# Nanobody mutations against a MaoC family dehydratase

Target, a MaoC family dehydratase from Betaproteobacteria: MTDSSTLIADEAAIAALVQVGERIEHVAHYTRDEISRFATLTLDLNPVHHDREAARRAGLADVIASGQHTSALMSGLAASYFSREDGIARSMLCLHFNFAYREPIFAGSDVSMRWVVSSTEWNASLDGVIAQLEGKATVGHALAVIARGTVLVRRAS

Starting nanobody (VHH): QVQLQESGGGLVQPGGSLRLSCAASGSIFIINLTGWYRQTPGNQRELVATITRGGRANYADSLKGRFTISRENAENTVYLQMNSLKPEDTAIYYCKYMDLSGSSIRESYWGQGTQVTVSS

Predicted structure:
Amino acid sequence: MTDSSTLIADEAAIAALVQVGERIEHVAHYTRDEISRFATLTLDLNPVHHDREAARRAGLADVIASGQHTSALMSGLAASYFSREDGIARSMLCLHFNFAYREPIFAGSDVSMRWVVSSTEWNASLDGVIAQLEGKATVGHALAVIARGTVLVRRAS
Amino acid sequence: QVQLQESGGGLVQPGGSLRLSCAASGSIFIINLTGWYRQTPGNQRELVATITRGGRANYADSLKGRFTISRENAENTVYLQMNSLKPEDTAIYYCKYMDLSGSSIRESYWGQGTQVTVSS
């Protein structure tokens, strides 16, 4: 049986770790060289990420980033945010990320990435807060990537 | 599933202008790249310009600002404005719709082409 003081403490403990409405924002500039190097590192040898003339033969005006390029940056931003130095020691696990790729991202683009915490819930079995994240990546006003994430955030010892 | 209707080609004198249109119909909810290409006899089709669903345009390297690609969302139509036309611009101009999934072209459709002839 849970009394009112226990419920208030639980809500305060959750809010100390993660609050609904928290935002993660970053702008990355994609160069042709960076796109190619990332695709190589991540084993994507599709020529449209590496060779401008190959991209042209495929009907593209220039090299495009691999989808996983943006996914990796957005996932890394979430991980860095929830392990940040802000006076609260946290440990963080990525449980799920899901990405939908809506438009190509050409070399030379400035890519705006955003996450928002959409919900939080205490999980007794995992001893932490399960946070749902909604995210997107845009180029100018064009929506290039839609993202969702689920992270576990715990107080570190 | 996607039907493309090109129009606006024809005969024009050097220095003139034409506006090509590519109207898309059918299952077009995920069209994310549309382009104009041109072909002269004995040669491969070459890129002129592309535009994303969100309106970001890209042009072939040698384009000197004479051609502009644009789109009208309400009409599902992509345009190619061609100014200061030269005889070497004579070609069949094709519209192409491309559906991209992450890093690859999943599906594409070509229009039937429209002839542009620049002759004095």

The site on the target includes a stretch from Asp44 to Gly67, containing the Ala58–Gly59–Leu60–Ala61 segment. It also takes in Tyr101 to Phe106, which is mostly loop, and the strand residues Val139, Ala142 and Leu143. In the starting design, the nanobody's CDR2 lies against Glu103, Pro104, Phe106, Val139 and Ala61. CDR3 reaches His49, Ala58, Gly59, Ser66 and Pro104, while framework residues Tyr37 and Leu47 meet the target's Gly59 and Ala61.

All structures and binding outcomes here are computational predictions, with no experimental measurement behind them. Each design is compared with its parent, the best design up to that point. Mutations are always in the nanobody, and numbering runs sequentially along each chain instead of following an antibody scheme.

## 1. Gly54→Gln

Gly54→Gln, in CDR2, is predicted to bind more tightly. Glycine offers only a backbone hydrogen bond to the target's Glu103. Glutamine keeps it, adds side-chain hydrogen bonds to Glu103 and the backbone of Leu143, and rests against Glu103, Ala142 and Leu143.

An amide on a flexible arm can both donate and accept hydrogen bonds, which probably suits this meeting of target loop and strand. Nanobody Ser103 loses its hydrogen bond to the target's His49, but the design comes out ahead and becomes the parent.

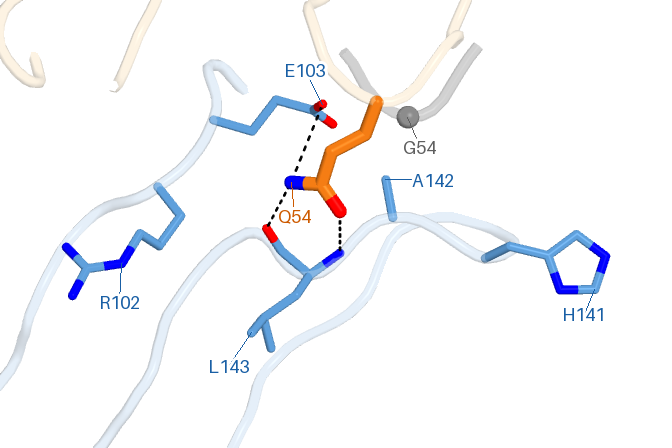
Gly54→Gln, with the old residue in gray, the new side chain in orange and the target, including Glu103, Ala142 and Leu143, in blue. These views use one predicted model apiece and draw its polar contacts as dashes; the description keeps to bonds found in a majority of the models.

## 2. Leu100→His

With Leu100→His in CDR3, predicted affinity falls. Leucine lies against the target's Pro104, and histidine touches both Pro104 and Glu103. The proline ring is nonpolar, so a likely explanation is that a polar imidazole covers it less well than leucine does, with no hydrogen bond to compensate. Leu100 stays.

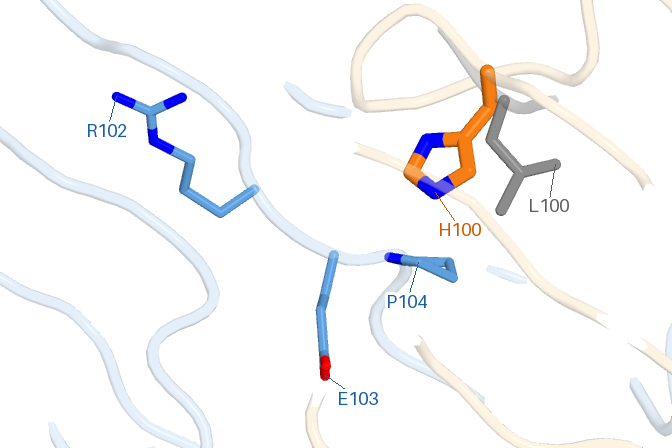
Leu100→His beside target Arg102, Glu103 and Pro104.

## 3. Gly102→Ser

Gly102→Ser, also in CDR3, is predicted to be neutral. Glycine only grazes the target's Ala65 and Gly67, whereas serine makes contact with Tyr101. There is apparently room for a small side chain, but this contact brings no clear benefit, and the parent is unchanged.

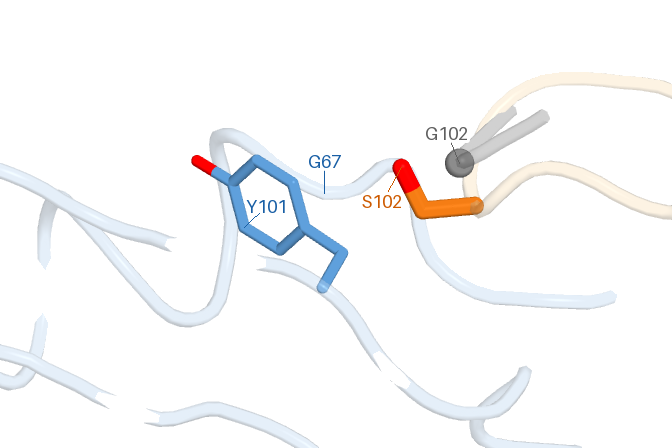
Gly102→Ser near target Gly67 and Tyr101.

## 4. Arg56→Phe/Leu100→Trp

Arg56→Phe/Leu100→Trp, in CDR2 and CDR3, is predicted to bind far worse. In the parent, nanobody Arg56 forms a salt bridge with the target's Glu103 and lies across Val139 and Ala142, while Leu100 covers Pro104. The mutant cannot be placed reliably on the target, so its contacts are unknown.

Rigid aromatic rings may crowd the Glu103–Pro104 loop, but either mutation could be responsible. Neither is kept.

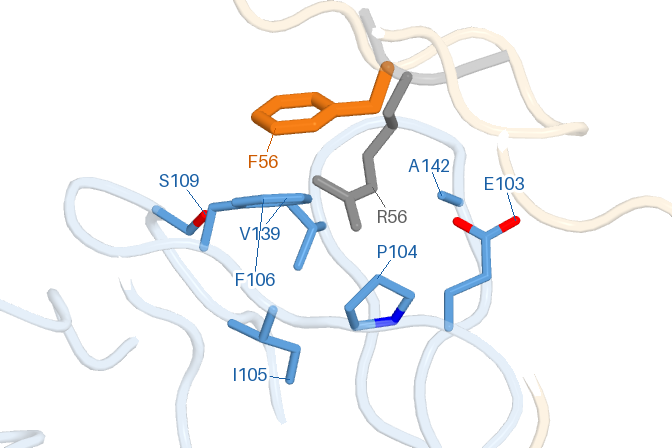
Arg56→Phe with nearby target residues, including Glu103, Val139 and Ala142.

## 5. Gln54→Gly/Met98→Gln

Predicted affinity is much lower for Gln54→Gly/Met98→Gln, and the model settles on no dependable complex. Reverting position 54 removes the side chain that links the target's Glu103 and Leu143. In CDR3, a polar amide replaces the methionine that lay on the target's Gly59.

The starting design has a modelled interface with Gly54, which suggests that Gln98 adds harm of its own, perhaps by putting a polar group where nonpolar cover is needed. The parent stands.

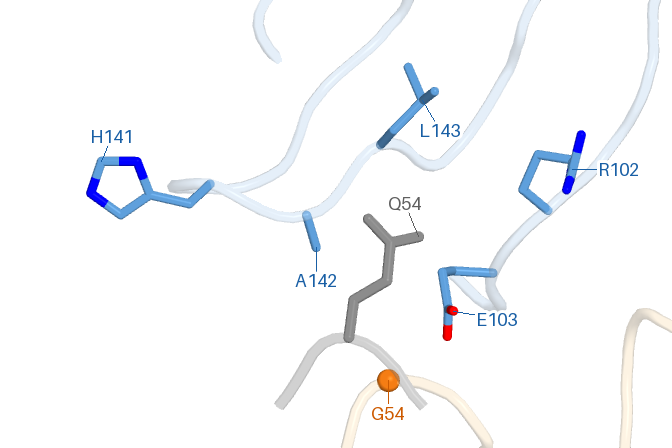
Gln54→Gly near target Glu103, Ala142 and Leu143.

## 6. Leu33→Trp

Leu33→Trp, in CDR1, is predicted to be strongly deleterious. Leucine makes only glancing contact with the target's Leu60 and Phe106, and with tryptophan no trustworthy binding arrangement emerges. Light contact need not mean spare room, and the indole may simply be too large for the gap. Leu33 is retained.

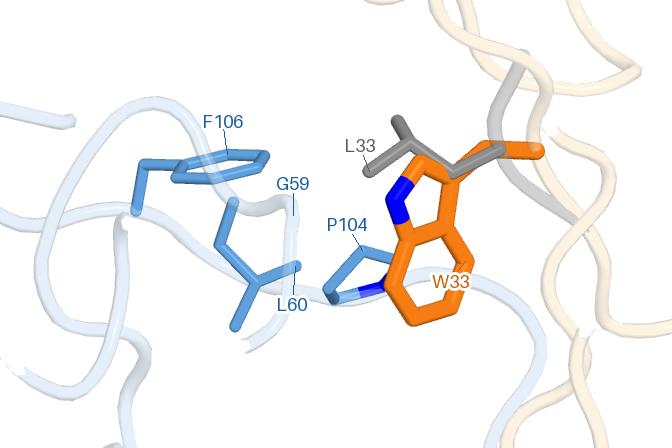
Leu33→Trp among target Gly59, Leu60, Pro104 and Phe106.

## 7. Asn58→Tyr/Gly102→Pro

Predicted affinity rises with Asn58→Tyr/Gly102→Pro. In CDR2, tyrosine meets the same target residues as asparagine, Ala61 and Phe106, but presents an aromatic ring to that nonpolar pair. In CDR3, proline trades glycine's faint contact with the target's Ala65 and Gly67 for packing against Tyr101.

Serine also reached Tyr101 without a predicted gain, so any benefit from proline may come from its ring or from stiffening the loop. The two contributions cannot be separated, and both mutations pass into the new parent.

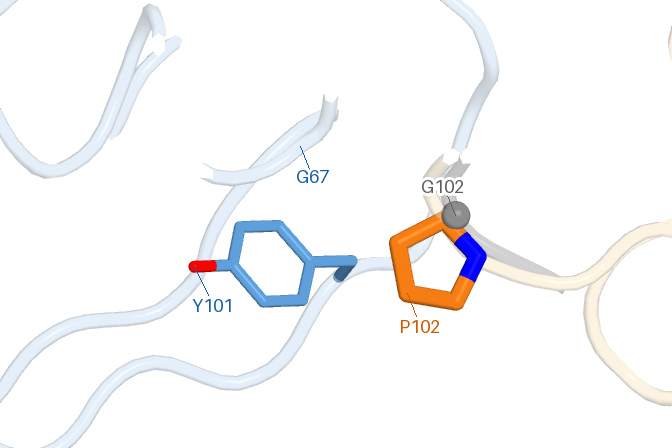
Gly102→Pro near target Gly67 and Tyr101.

## 8. Arg56→Leu

The Arg56→Leu design is predicted to bind better. In this parent, the nanobody's arginine lies on the target's Val139 and Ala142 without the salt bridge seen earlier. Leucine keeps those contacts and also packs against Glu103. Elsewhere, nanobody Ser103 gains contact with the target's Ser66.

Valine and alanine form a nonpolar patch, which leucine can plausibly cover without the cost of partly burying a charge. This design becomes the parent.

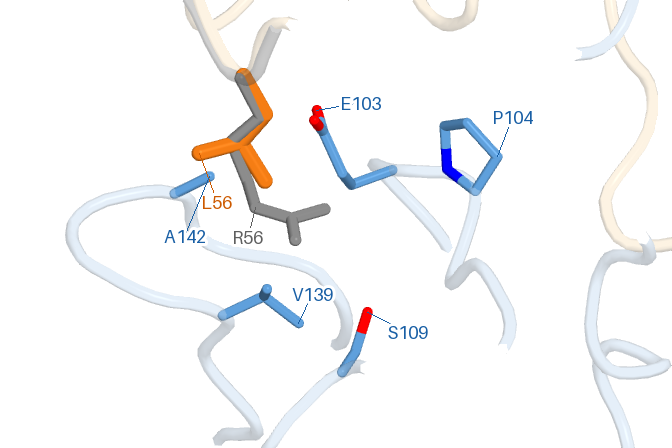
Arg56→Leu beside target Glu103, Val139 and Ala142.

## 9. Glu107→Asp

Glu107→Asp leaves predicted affinity essentially unchanged. Neither side chain at this CDR3 position makes a lasting contact with the target, so shortening it while keeping the charge has little to act on. The mutation is not adopted.

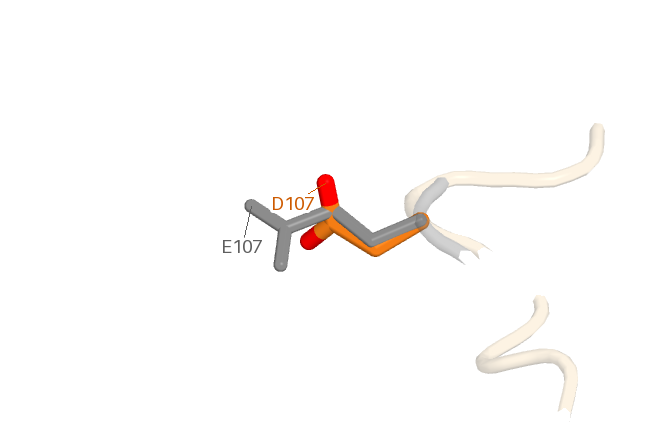
Glu107→Asp, with no target residue close enough to be drawn.

## 10. Ile30→Val/Ser104→Leu

Ile30→Val/Ser104→Leu is predicted to bind more weakly. In CDR1, isoleucine rests on the target's Arg102, which the shorter valine hardly reaches. In CDR3, leucine merely brushes the target's Asn46, as serine did. Nanobody Gln54 gains packing against the target's Glu103, but Ser103 loses its hydrogen bond to the backbone of target Gly67.

Reduced cover of Arg102 is a plausible cause, although an effect of Leu104 on the loop cannot be excluded. Both mutations are dropped.

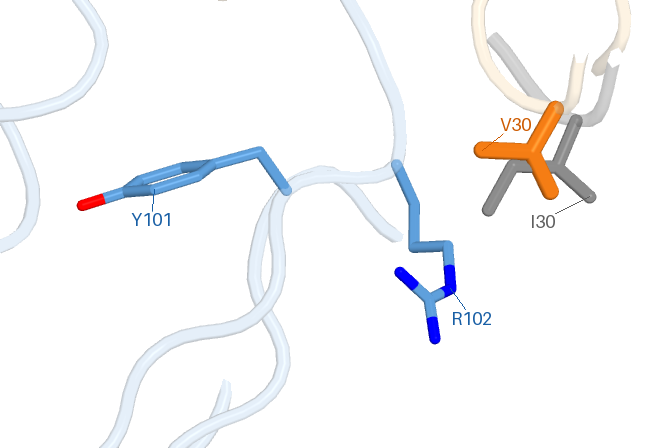
Ile30→Val near target Tyr101 and Arg102.

## 11. Lys96→Arg/Met98→Ile

For Lys96→Arg/Met98→Ile, both in CDR3, predicted affinity is about the same. Arginine preserves lysine's hydrogen bond to the backbone of target Ala58, and isoleucine takes methionine's place against Gly59. Each replacement seems able to do the same job, as a long donor and a nonpolar cover respectively. Nanobody Ser103 loses contact with the target's Ser66, and the parent remains in place.

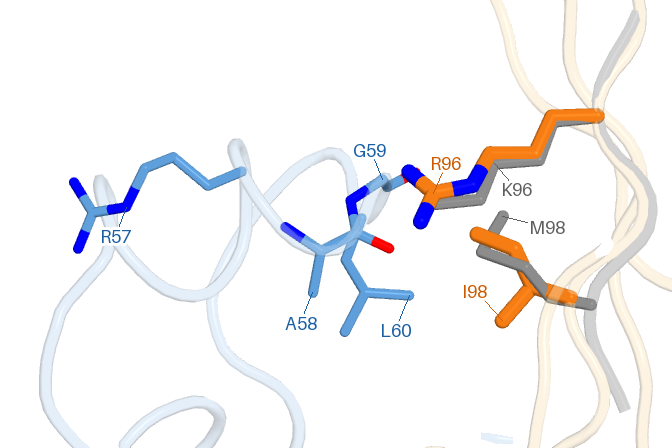
Lys96→Arg/Met98→Ile alongside target Arg57, Ala58, Gly59 and Leu60.

## 12. Lys96→Arg/Ser104→His

The pair Lys96→Arg/Ser104→His is predicted to be neutral. Arginine again bonds to the backbone of target Ala58, and histidine, like serine, scarcely meets Asn46. Nanobody Asp61 gains a salt bridge with the target's Arg52, while Ser103 loses its bond to the target's Gly67.

Design 10 lost that same bond, so its loss does not always bring a predicted penalty. Neither mutation is carried forward.

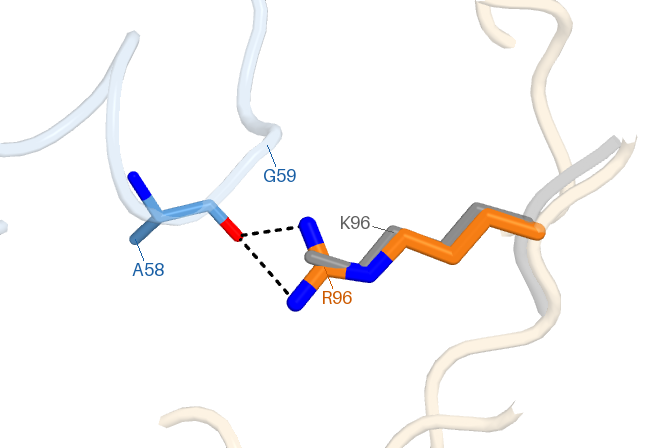
Lys96→Arg near target Ala58 and Gly59.

## 13. Ile105→Phe

Predicted affinity falls sharply with Ile105→Phe in CDR3. The nanobody's isoleucine sits against the target's Ala58 and Leu60, while phenylalanine lies against Val48 and Ile64 instead.

The change spreads across the interface. Nanobody Ile30 and Gln54 lose their contacts with the target's Arg102, and Ser103 loses its backbone hydrogen bond to His49. New contacts from Gln54 to target Glu103 and from Asp61 to target Arg52 do not compensate. The ring probably fails to fit isoleucine's niche and shifts the nanobody, so Ile105 stays.

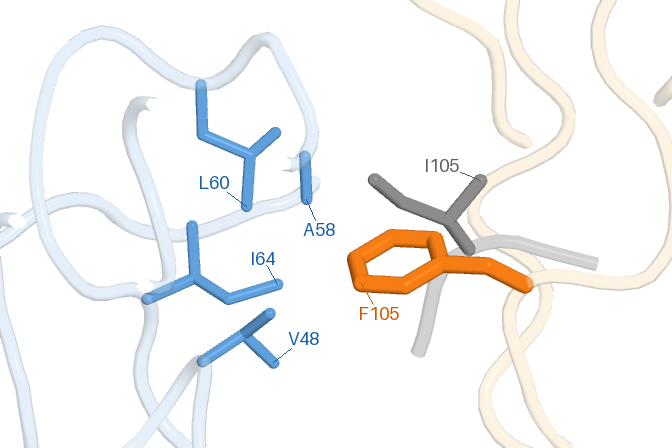
Ile105→Phe among target Val48, Ala58, Leu60 and Ile64.

## 14. Met98→Ile

On its own, Met98→Ile makes no appreciable difference to predicted affinity. Isoleucine covers the target's Gly59 as methionine does, although nanobody Ser103 loses its contacts with target Ser66 and Gly67. Glycine leaves its backbone exposed, and either nonpolar side chain appears able to lie on it. The parent keeps Met98.

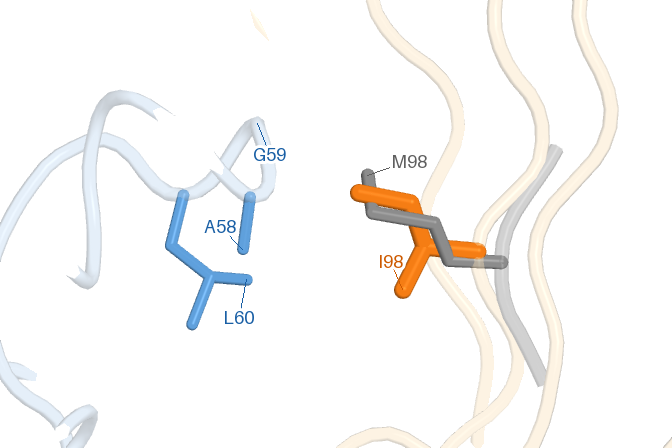
Met98→Ile against target Ala58, Gly59 and Leu60.

## 15. Leu56→Ile/Tyr58→Trp

Leu56→Ile/Tyr58→Trp, both in CDR2, is predicted to bind much more weakly. Isoleucine retains the target's Ala142 but loses Glu103 and Val139. Tryptophan retains Ala61 but loses Phe106. Nanobody Leu33 also parts from the target's Phe106, and framework Tyr37 loses both its hydrogen bond and its packing with Gly59. Gln54 gains contacts with the target's Glu103.

Both mutations keep the chemical class but alter the shape, with earlier branching at 56 and a larger ring at 58. Either may unseat this face of the nanobody, and neither is retained.

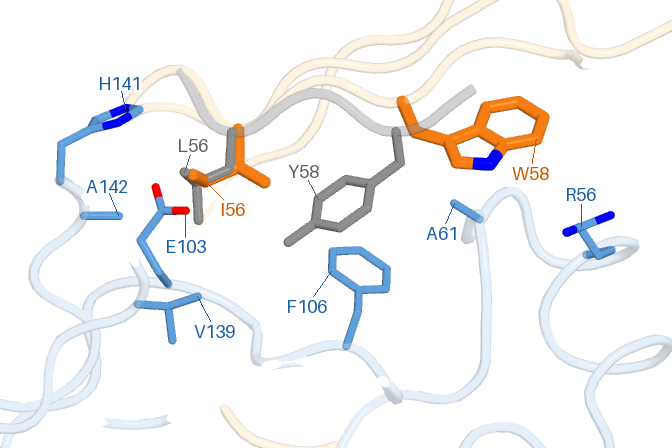
Leu56→Ile/Tyr58→Trp near target Ala61, Glu103, Phe106, Val139 and Ala142.

## 16. Leu33→Gln/Leu56→Arg

Leu33→Gln/Leu56→Arg is predicted to be severely deleterious. In the parent, Leu33 packs against the target's Phe106, and Leu56 against Glu103, Val139 and Ala142. With both made polar, no convincing complex is modelled.

Design 7 carries Arg56 and still has a modelled interface, and it differs from this one only at position 33. That points to Gln33 as a poor partner for the target's Phe106, on top of the benefit given up at 56. The parent is kept.

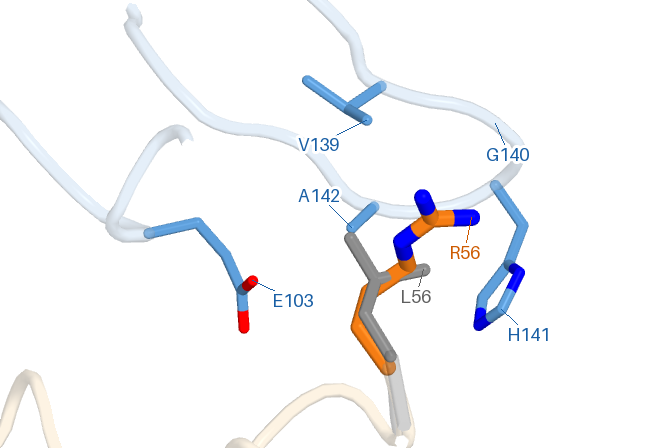
Leu56→Arg near target Glu103, Val139 and Ala142.

## The best design

Design 8 is the best overall, carrying Gly54→Gln/Arg56→Leu/Asn58→Tyr/Gly102→Pro. Its interface is modelled with confidence, and its predicted affinity is far higher than that of the starting nanobody.

Final sequence: QVQLQESGGGLVQPGGSLRLSCAASGSIFIINLTGWYRQTPGNQRELVATITRQGLAYYADSLKGRFTISRENAENTVYLQMNSLKPEDTAIYYCKYMDLSPSSIRESYWGQGTQVTVSS

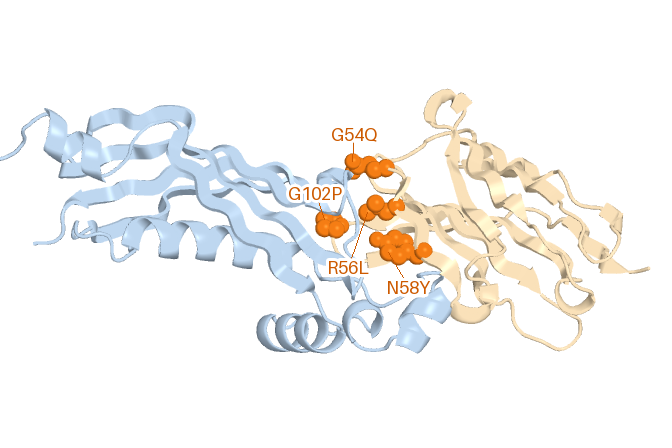
The final complex, with the target in pale blue, the nanobody in pale orange and the side chains that differ from the start as orange spheres.

## What this target wants from a binder

The predictions favor closely fitted nonpolar side chains, supported by hydrogen bonds. In CDR2, they favor glutamine at 54, which in the final complex bonds to the target's Glu103 and the backbones of Arg102 and Leu143, and leucine at 56 over Val139 and Ala142. Nanobody Tyr58, against target Ala61 and Phe106, and Pro102, against target Tyr101, are supported only as a pair.

The other nonpolar contacts worth keeping are nanobody Leu33 on target Phe106, Leu100 on Pro104, Ile105 on Ala58 and Leu60, methionine or isoleucine at 98 on Gly59 and, less certainly, Ile30 on Arg102. Lysine or arginine at 96 can bond to the backbone of target Ala58. Nanobody Tyr37, Thr52 and Ser103 also supply hydrogen bonds, but are never mutated here.

The predictions disfavor large aromatics at nanobody positions 33 and 105, histidine at 100 and, by inference, glutamine at 33 or 98. Phe56 with Trp100 and Ile56 with Trp58 are combinations to avoid. The changes tried at 104 and 107, which have little or no contact with the target, bring no predicted gain.